# Fitting a helical minibinder to a BolA family protein

A binder for this site had to meet two kinds of chemistry at once: a helical face where hydrophobic and aromatic side chains sit among polar ones, and an adjoining loop and strand with exposed backbone groups. Burying nonpolar surface is generally favorable, while burying a polar group without a partner has a cost. The target was a BolA family transcriptional regulator from a Rickettsiales bacterium, possibly one domain of it.

Target sequence: MLEKKRIEEILNISFAPSFLQVIDNSKDHEGHVGVKGNHGETHFYIKMNSDLFKQLNKVQMHQKVYTVLKEEFDRGLHAVQLDLN

Starting binder, 91 residues: MTEEEIDELAEQALEIFITLLQTIGPDDDRIETFIENFLYFTNGLASEHIESAEERKLFDEYLEEKFEEKGLSDKFEKLDKYIAKYREENQ

Here is the predicted structure of the unmutated complex.
């Protein structure tokens, strides 16, 4: 619930994206699928376009995103599927 | 893709592997978190650039070679076991 908002805020601040889509994909995982309470936000799909990526390769883009999300991984974020351009 | 381009993609996967080790850490209770993020990257990279099963096989072979060169073969073997388990559970 609140994890999606935190991710959106962090990414908006860090990358000023021209496009940002954050989707909770926690329901799509076997063994993790089912009725989840407020703590079910563990897997996200993130599509993001940012002018800050124009001079970076895919590794550099991913490295920056993983870095800004480090505290979220510490807090319980499990996985992010990234589509960065 | 040329073989050189596929080798370059494998190098990118190795770089992400190292970044994830630094970001998520080596704790046992976070190994599944590490593996899922690595798989998202490598499968996404392969899907975007690799057009054939033969190219995918070469990518996997080059990546394994890079793990061996960096002394990471033991960690790669652990990854294979978790990858197989993940695929079995997510059929």
């Amino acid at each position: 619930m609140l994890e999606k908002k935190r991710i959106e805020e962090i990414l908006n601040i860090s990358f000023a994206p021209s496009f940002l889509q954050v989707i909770d994909n926690s329901k799509d995982h076997e063994g993790h699928v089912g009725v989840k309470g407020n703590h079910g936000e563990t897997h996200f799909y993130i599509k993001m376009n940012s002018d800050l990526f124009k001079q970076l390769n895919k590794v550099q883009m991913h490295q920056k995103v993983y870095t800004v999300l480090k505290e979220e991984f510490d807090r319980g974020l499990h996985a992010v599927q990234l589509d960065l351009n | 893709m040329t073989e050189e381009e596929i080798d370059e993609l494998a190098e990118q996967a190795l770089e992400i592997f190292i970044t994830l080790l630094q970001t998520i850490g080596p704790d046992d209770d976070r190994i599944e978190t590490f593996i899922e993020n690595f798989l998202y990257f490598t499968n996404g990279l392969a899907s975007e650039h690799i057009e054939s099963a033969e190219e995918r096989k070469l990518f996997d072979e080059y990546l394994e070679e890079k793990f061996e060169e960096k002394g990471l073969s033991d960690k790669f073997e652990k990854l294979d076991k978790y990858i197989a388990k993940y695929r079995e559970e997510n059929q």

All structures and outcomes here were computed, with the interface assessed in models rather than measured. The binder's first helix lay against the target's helical face, and its second reached the loop and strand. Each trial mutated the binder and was compared with the current lead, initially the starting design.

## The strand and loop

Trial 1, Y40W+Y86Q, left predicted affinity about the same. Binder Y40, on helix 2, had hydrogen-bonded to target H29 and rested against target A79, V80 and Q81; tryptophan kept only the Q81 contact. Binder Y86, on helix 4, had just grazed H29, and glutamine made no lasting contact. The tyrosine contacts may have been worth little, although offsetting effects could not be excluded. The starting design remained the current lead.

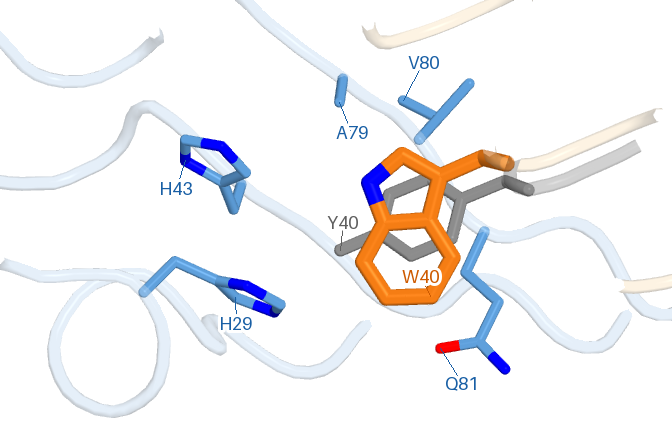
Y40W near target H29, A79, V80 and Q81, with the old side chain gray, the new one orange and target residues blue. Throughout, dashed lines are the polar contacts of just the one model drawn; the text follows the consensus of the predictions, so the two can differ.

Trial 2, N37G, produced a large predicted loss. Binder N37, on helix 2, had touched target F73 and A79 while hydrogen-bonding to the backbone of target H78 and V80. With glycine, the complex could not be modelled reliably. An asparagine amide can both donate and accept hydrogen bonds, which suits exposed backbone. Glycine removed that group and may also have loosened the helix, and it was discarded.

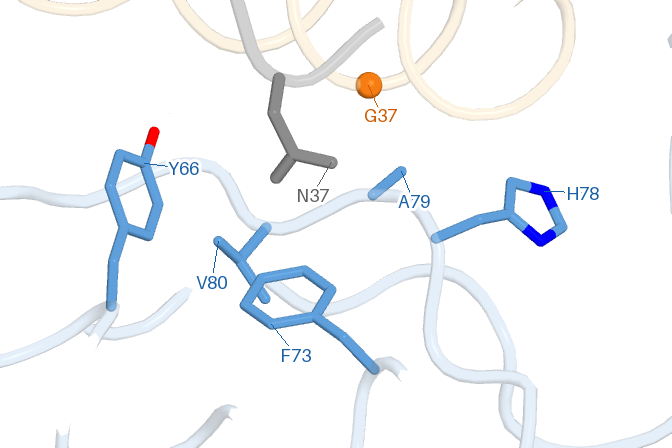
N37G beside target F73, H78, A79 and V80.

In trial 3, T33S raised predicted affinity. Binder T33, a turn earlier on helix 2, had touched target F73 and H78 and hydrogen-bonded to the latter. Serine gave up the F73 contact, stayed against H78 and bonded to its backbone. Shedding the methyl group plausibly let the hydroxyl sit better against the loop. T33S was carried into the current lead.

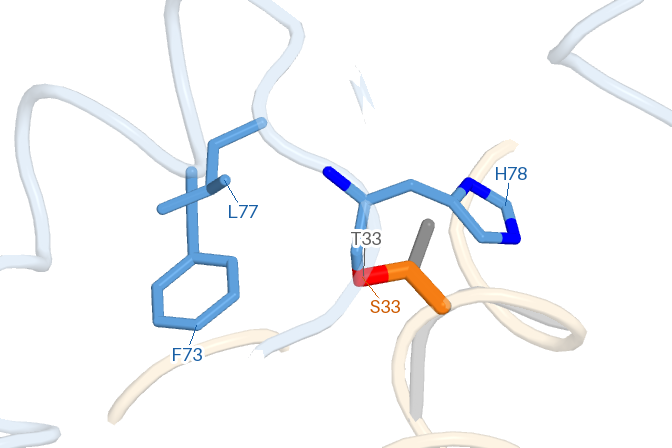
T33S beside target F73, L77 and H78.

## The helical face and the strand beside it

Trial 4, T23V+Y40N, outperformed the current lead in silico. On helix 1, valine preserved the threonine's contacts with target Y66 and K70, including a backbone hydrogen bond to K70, and also reached target F73. Replacing a hydroxyl with a methyl would suit those aromatic neighbors. Binder N40 lost the tyrosine's links to target H29 and A79, but stayed against target Q81 and hydrogen-bonded to the backbone of target V80. Binder E36 also gained contact with A79. Both mutations were kept, though neither could be credited separately.

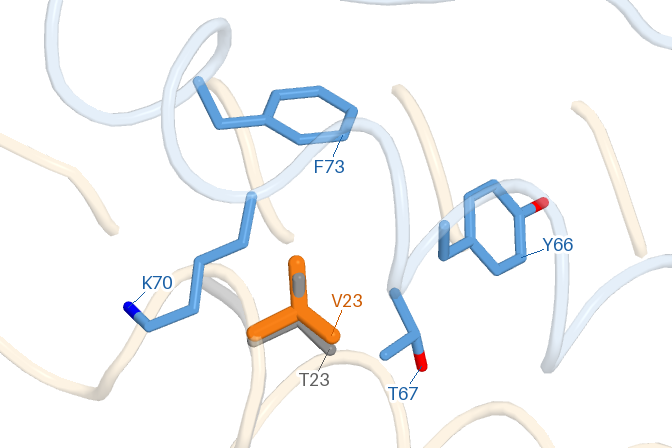
T23V among target Y66, T67, K70 and F73.

With I16L+Y62L, in trial 5, predicted affinity fell. Binder I16, on helix 1, had lain against target V59 and Y66; leucine traded V59 for target H62. Elsewhere, binder N37 gained contact and a hydrogen bond with Y66, binder F41 reached V59, and binder V23 lost its backbone bond to target K70. Binder position 62, on helix 3, had no persistent target contact before or after. The interface seemed to have shifted, but either mutation could have caused the loss. Neither was retained.

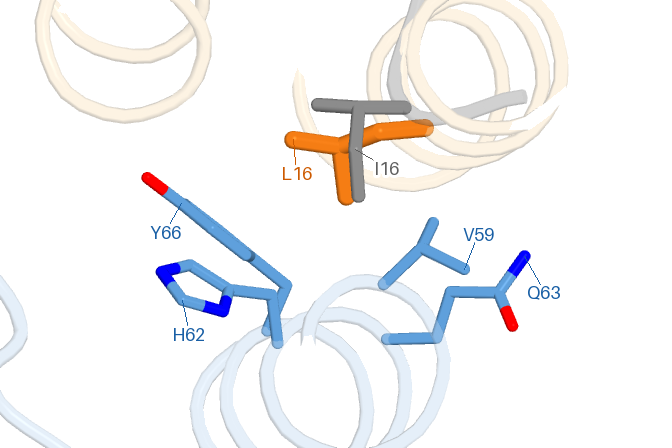
I16L facing target V59, H62, Q63 and Y66.

## Polar contacts along the loop

For N37S, in trial 6, the predicted effect was negative. Serine only skimmed target Y66, F73, H78, A79 and V80, without the asparagine's bonds to the H78 and V80 backbone. Together with the glycine result, this suggested that the position needed the amide's reach and geometry, and that polarity alone was insufficient. Binder N37 stayed.

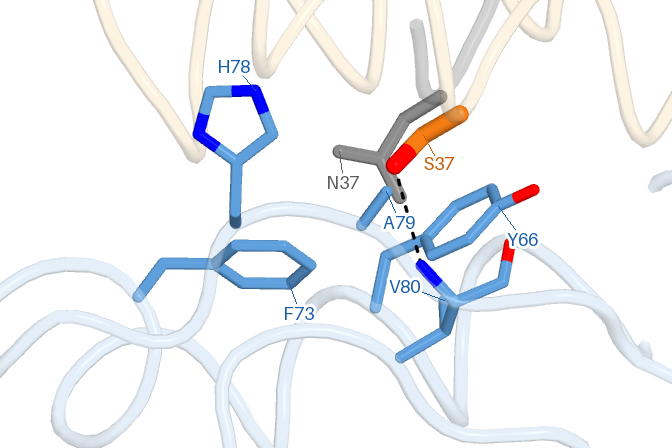
N37S near target Y66, F73, H78, A79 and V80.

Trial 7 combined Q12I+S33N and underperformed in silico. On helix 1, isoleucine touched target V59 just as glutamine had. Binder N33 still met and hydrogen-bonded to target H78, but the serine's bond to the backbone was gone. A preference for a small hydroxyl here would fit the T33S result, although Q12I might also have been responsible. Both were dropped.

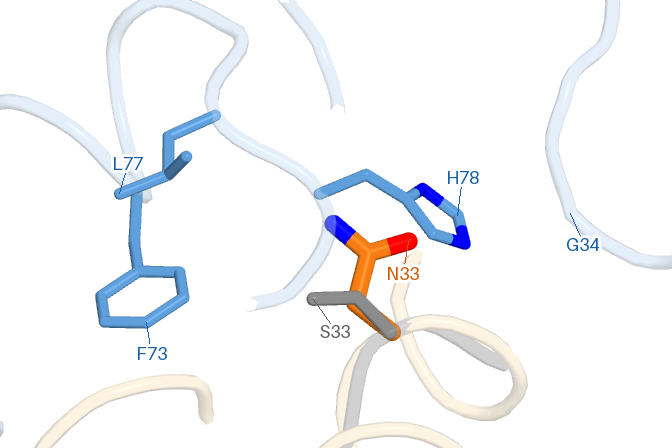
S33N beside target G34, F73, L77 and H78.

## Hydrophobic packing in and behind the interface

The L20M design of trial 8 was expected to be a weaker binder. Methionine, like leucine at this helix 1 position, lay against target Y66, but binder V23 lost its backbone hydrogen bond to target K70. The longer, more flexible side chain perhaps seated the helix less well. Leucine was retained.

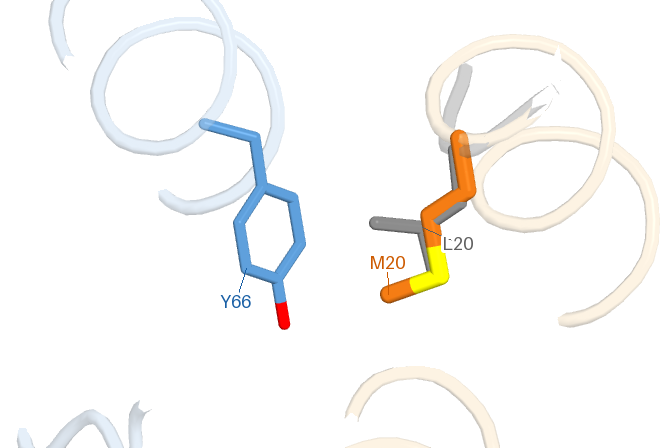
L20M against target Y66.

Trial 9, F34L, brought a predicted gain. Neither side chain at this helix 2 position made a sustained contact with the target, so the contacts did not explain the result. One possibility was that a smaller residue adjusted the binder's own packing, and with it the placement of its helices. F34L joined the current lead.

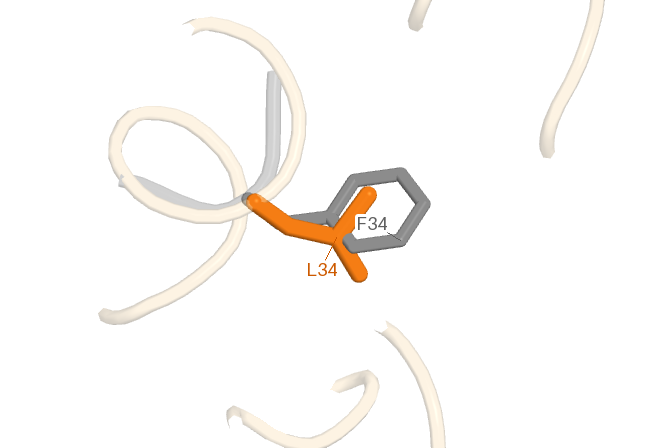
F34L, with no target residue close enough to be drawn.

## Around the target's valine

In trial 10, E15L made no appreciable difference to predicted affinity. Glutamate and leucine each touched target V59 from helix 1. The nonpolar stem of glutamate may already have supplied what this contact needed, leaving little for a hydrophobic replacement to add. The current lead kept E15.

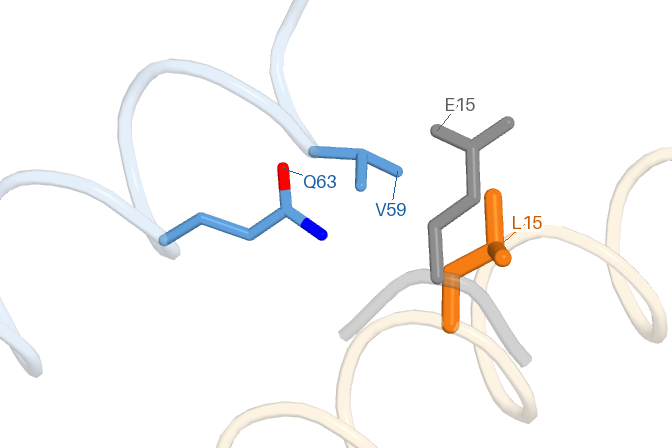
E15L near target V59 and Q63.

Trial 11 tested I16L alone, and predicted affinity dropped. Leucine again left target V59, now lying against target H62, Q63 and Y66. As before, binder N37 engaged Y66 and binder F41 reached V59, but binder E15 lost V59 and binder V23 lost target F73. Because leucine and isoleucine are isomers, the loss pointed to shape: branching close to the backbone probably fitted better between V59 and Y66. The mutation was set aside.

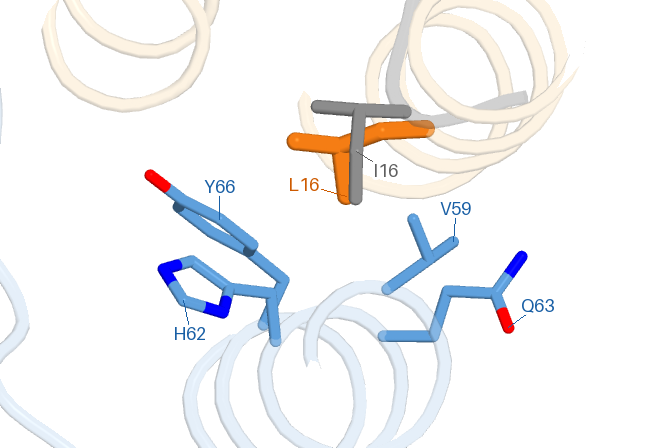
I16L among target V59, H62, Q63 and Y66.

I16G, in trial 12, gave a predicted loss. Glycine had no contact with target Y66 and only brushed target V59. Binder F41 gained V59, while binder E15 lost it. Removing the side chain probably left a gap and made helix 1 more flexible. With the leucine result, this suggested that both bulk and shape mattered, and I16 remained.

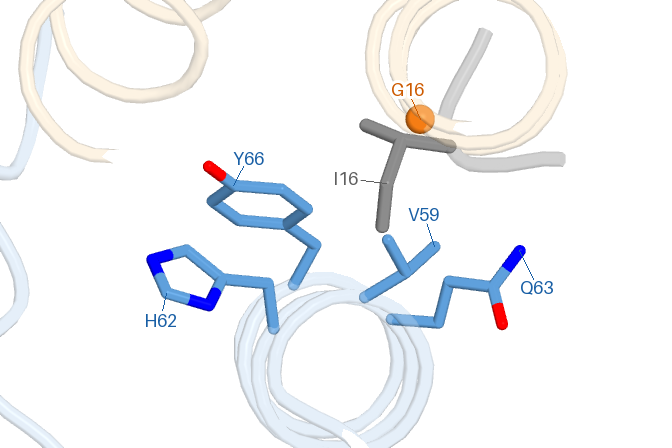
I16G opposite target V59, H62, Q63 and Y66.

## Beside the target's phenylalanine

The predicted effect of I24V, in trial 13, was neutral. Valine preserved the isoleucine's contact with target F73 from helix 1, so the extra carbon appeared dispensable. The current lead was unchanged.

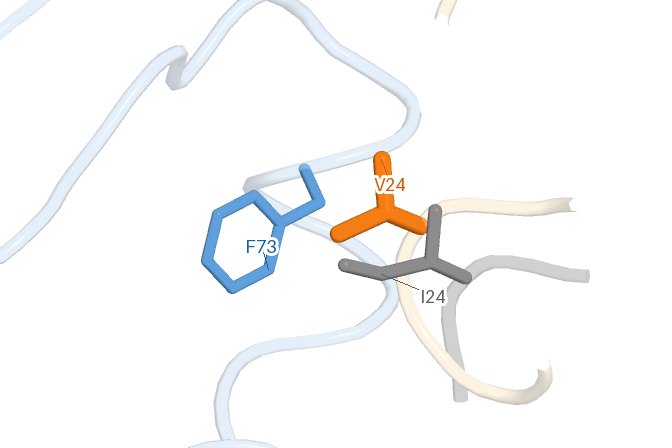
I24V against target F73.

Trial 14, R30L, performed about as well as the current lead in silico. Binder R30, on helix 2, had formed a salt bridge with target D74 in the starting design, but by now bonded to the backbone of target F73. Leucine made no regular target contact. The arginine's bond may have added little because water competes for polar groups at an interface rim. R30 was left in place.

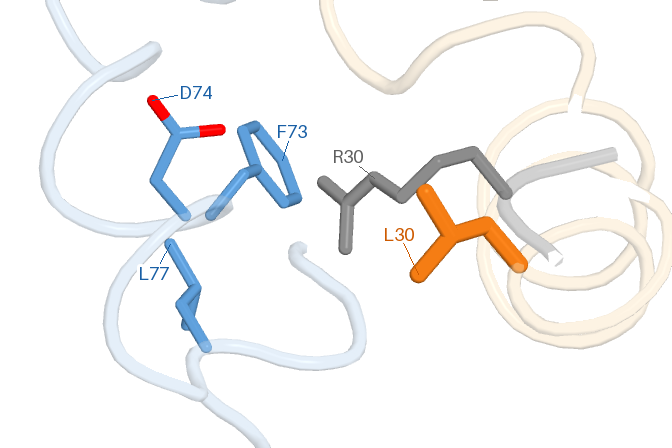
R30L near target F73, D74 and L77.

## Around the target's histidine and tyrosine

With F41L, in trial 15, predicted affinity fell sharply. Leucine still touched target H62 from helix 2, as phenylalanine had, while binder E15 lost target V59. That modest change in contacts did not account for the size of the loss. The broad aromatic ring may have fitted the histidine better or braced the binder's helices. F41 was kept.

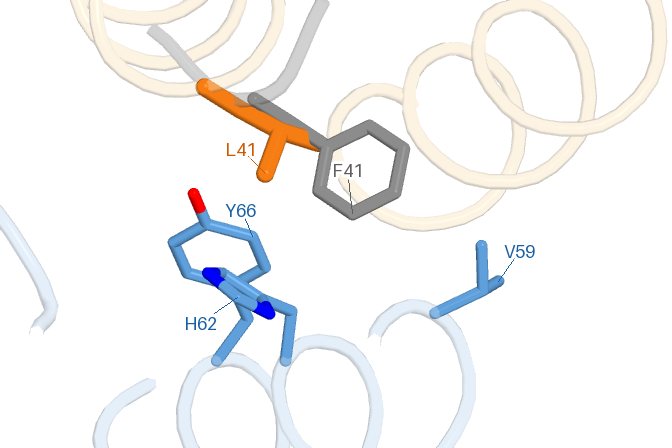
F41L near target V59, H62 and Y66.

Trial 16, L20K, was expected to be a much weaker binder. Leucine had rested on target Y66, whereas the lysine design yielded no trustworthy model of the complex. Lysine shares methionine's length and flexibility and adds a charge that is costly to bury, which could explain its greater penalty. It was not adopted.

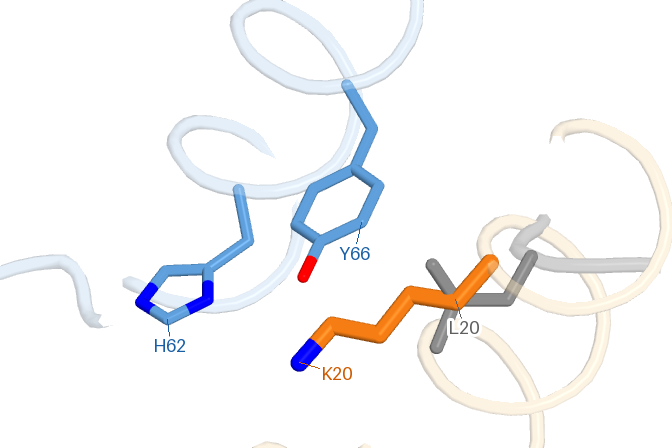
L20K near target H62 and Y66.

In trial 17, I16L+E32A underperformed in silico. Binder L16 once more exchanged target V59 for H62 and Q63 while keeping Y66. Binder N37 engaged Y66 and binder E15 gained a backbone hydrogen bond to Q63, but E15 lost V59 and binder V23 lost target F73. On helix 2, E32 had only grazed target H78; alanine lightly touched H78 and target V33 and G34. The result resembled I16L alone, with no evident rescue by E32A. Neither mutation was carried forward.

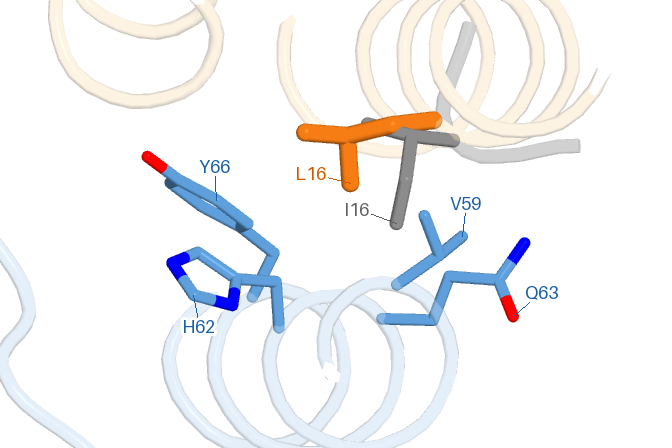
I16L set against target V59, H62, Q63 and Y66.

## The whole interface

The best design overall was that of trial 9, carrying T23V+T33S+F34L+Y40N. Its interface was modelled with confidence, and it showed a large predicted gain over the start.

Final sequence: MTEEEIDELAEQALEIFITLLQVIGPDDDRIESLIENFLNFTNGLASEHIESAEERKLFDEYLEEKFEEKGLSDKFEKLDKYIAKYREENQ

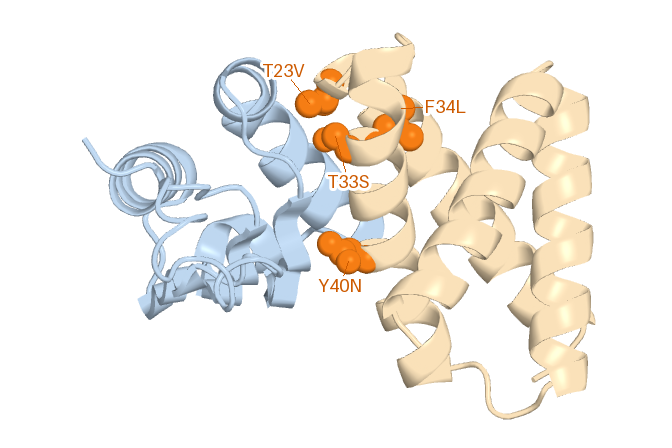
The final complex, with the target pale blue, the binder pale orange and side chains that differ from the start as orange spheres.

On the target's helical face, the predictions favored closely fitted hydrophobic residues: binder I16 between target V59 and Y66, binder L20 against Y66, and aromatic F41 against target H62. Along the loop and strand, they favored short polar side chains that bonded to backbone, chiefly binder N37 at target H78 and V80, and binder S33 at H78. Binder V23 and N40 fitted this pattern but were supported only as a pair, while binder L34 helped without direct contact.

Binder positions 15, 24 and 30 tolerated the replacements tried. The predictions argued against shortening N37, swapping F41 for leucine, putting a long, flexible or charged side chain at position 20, and removing or rebranching I16, even when new contacts appeared elsewhere.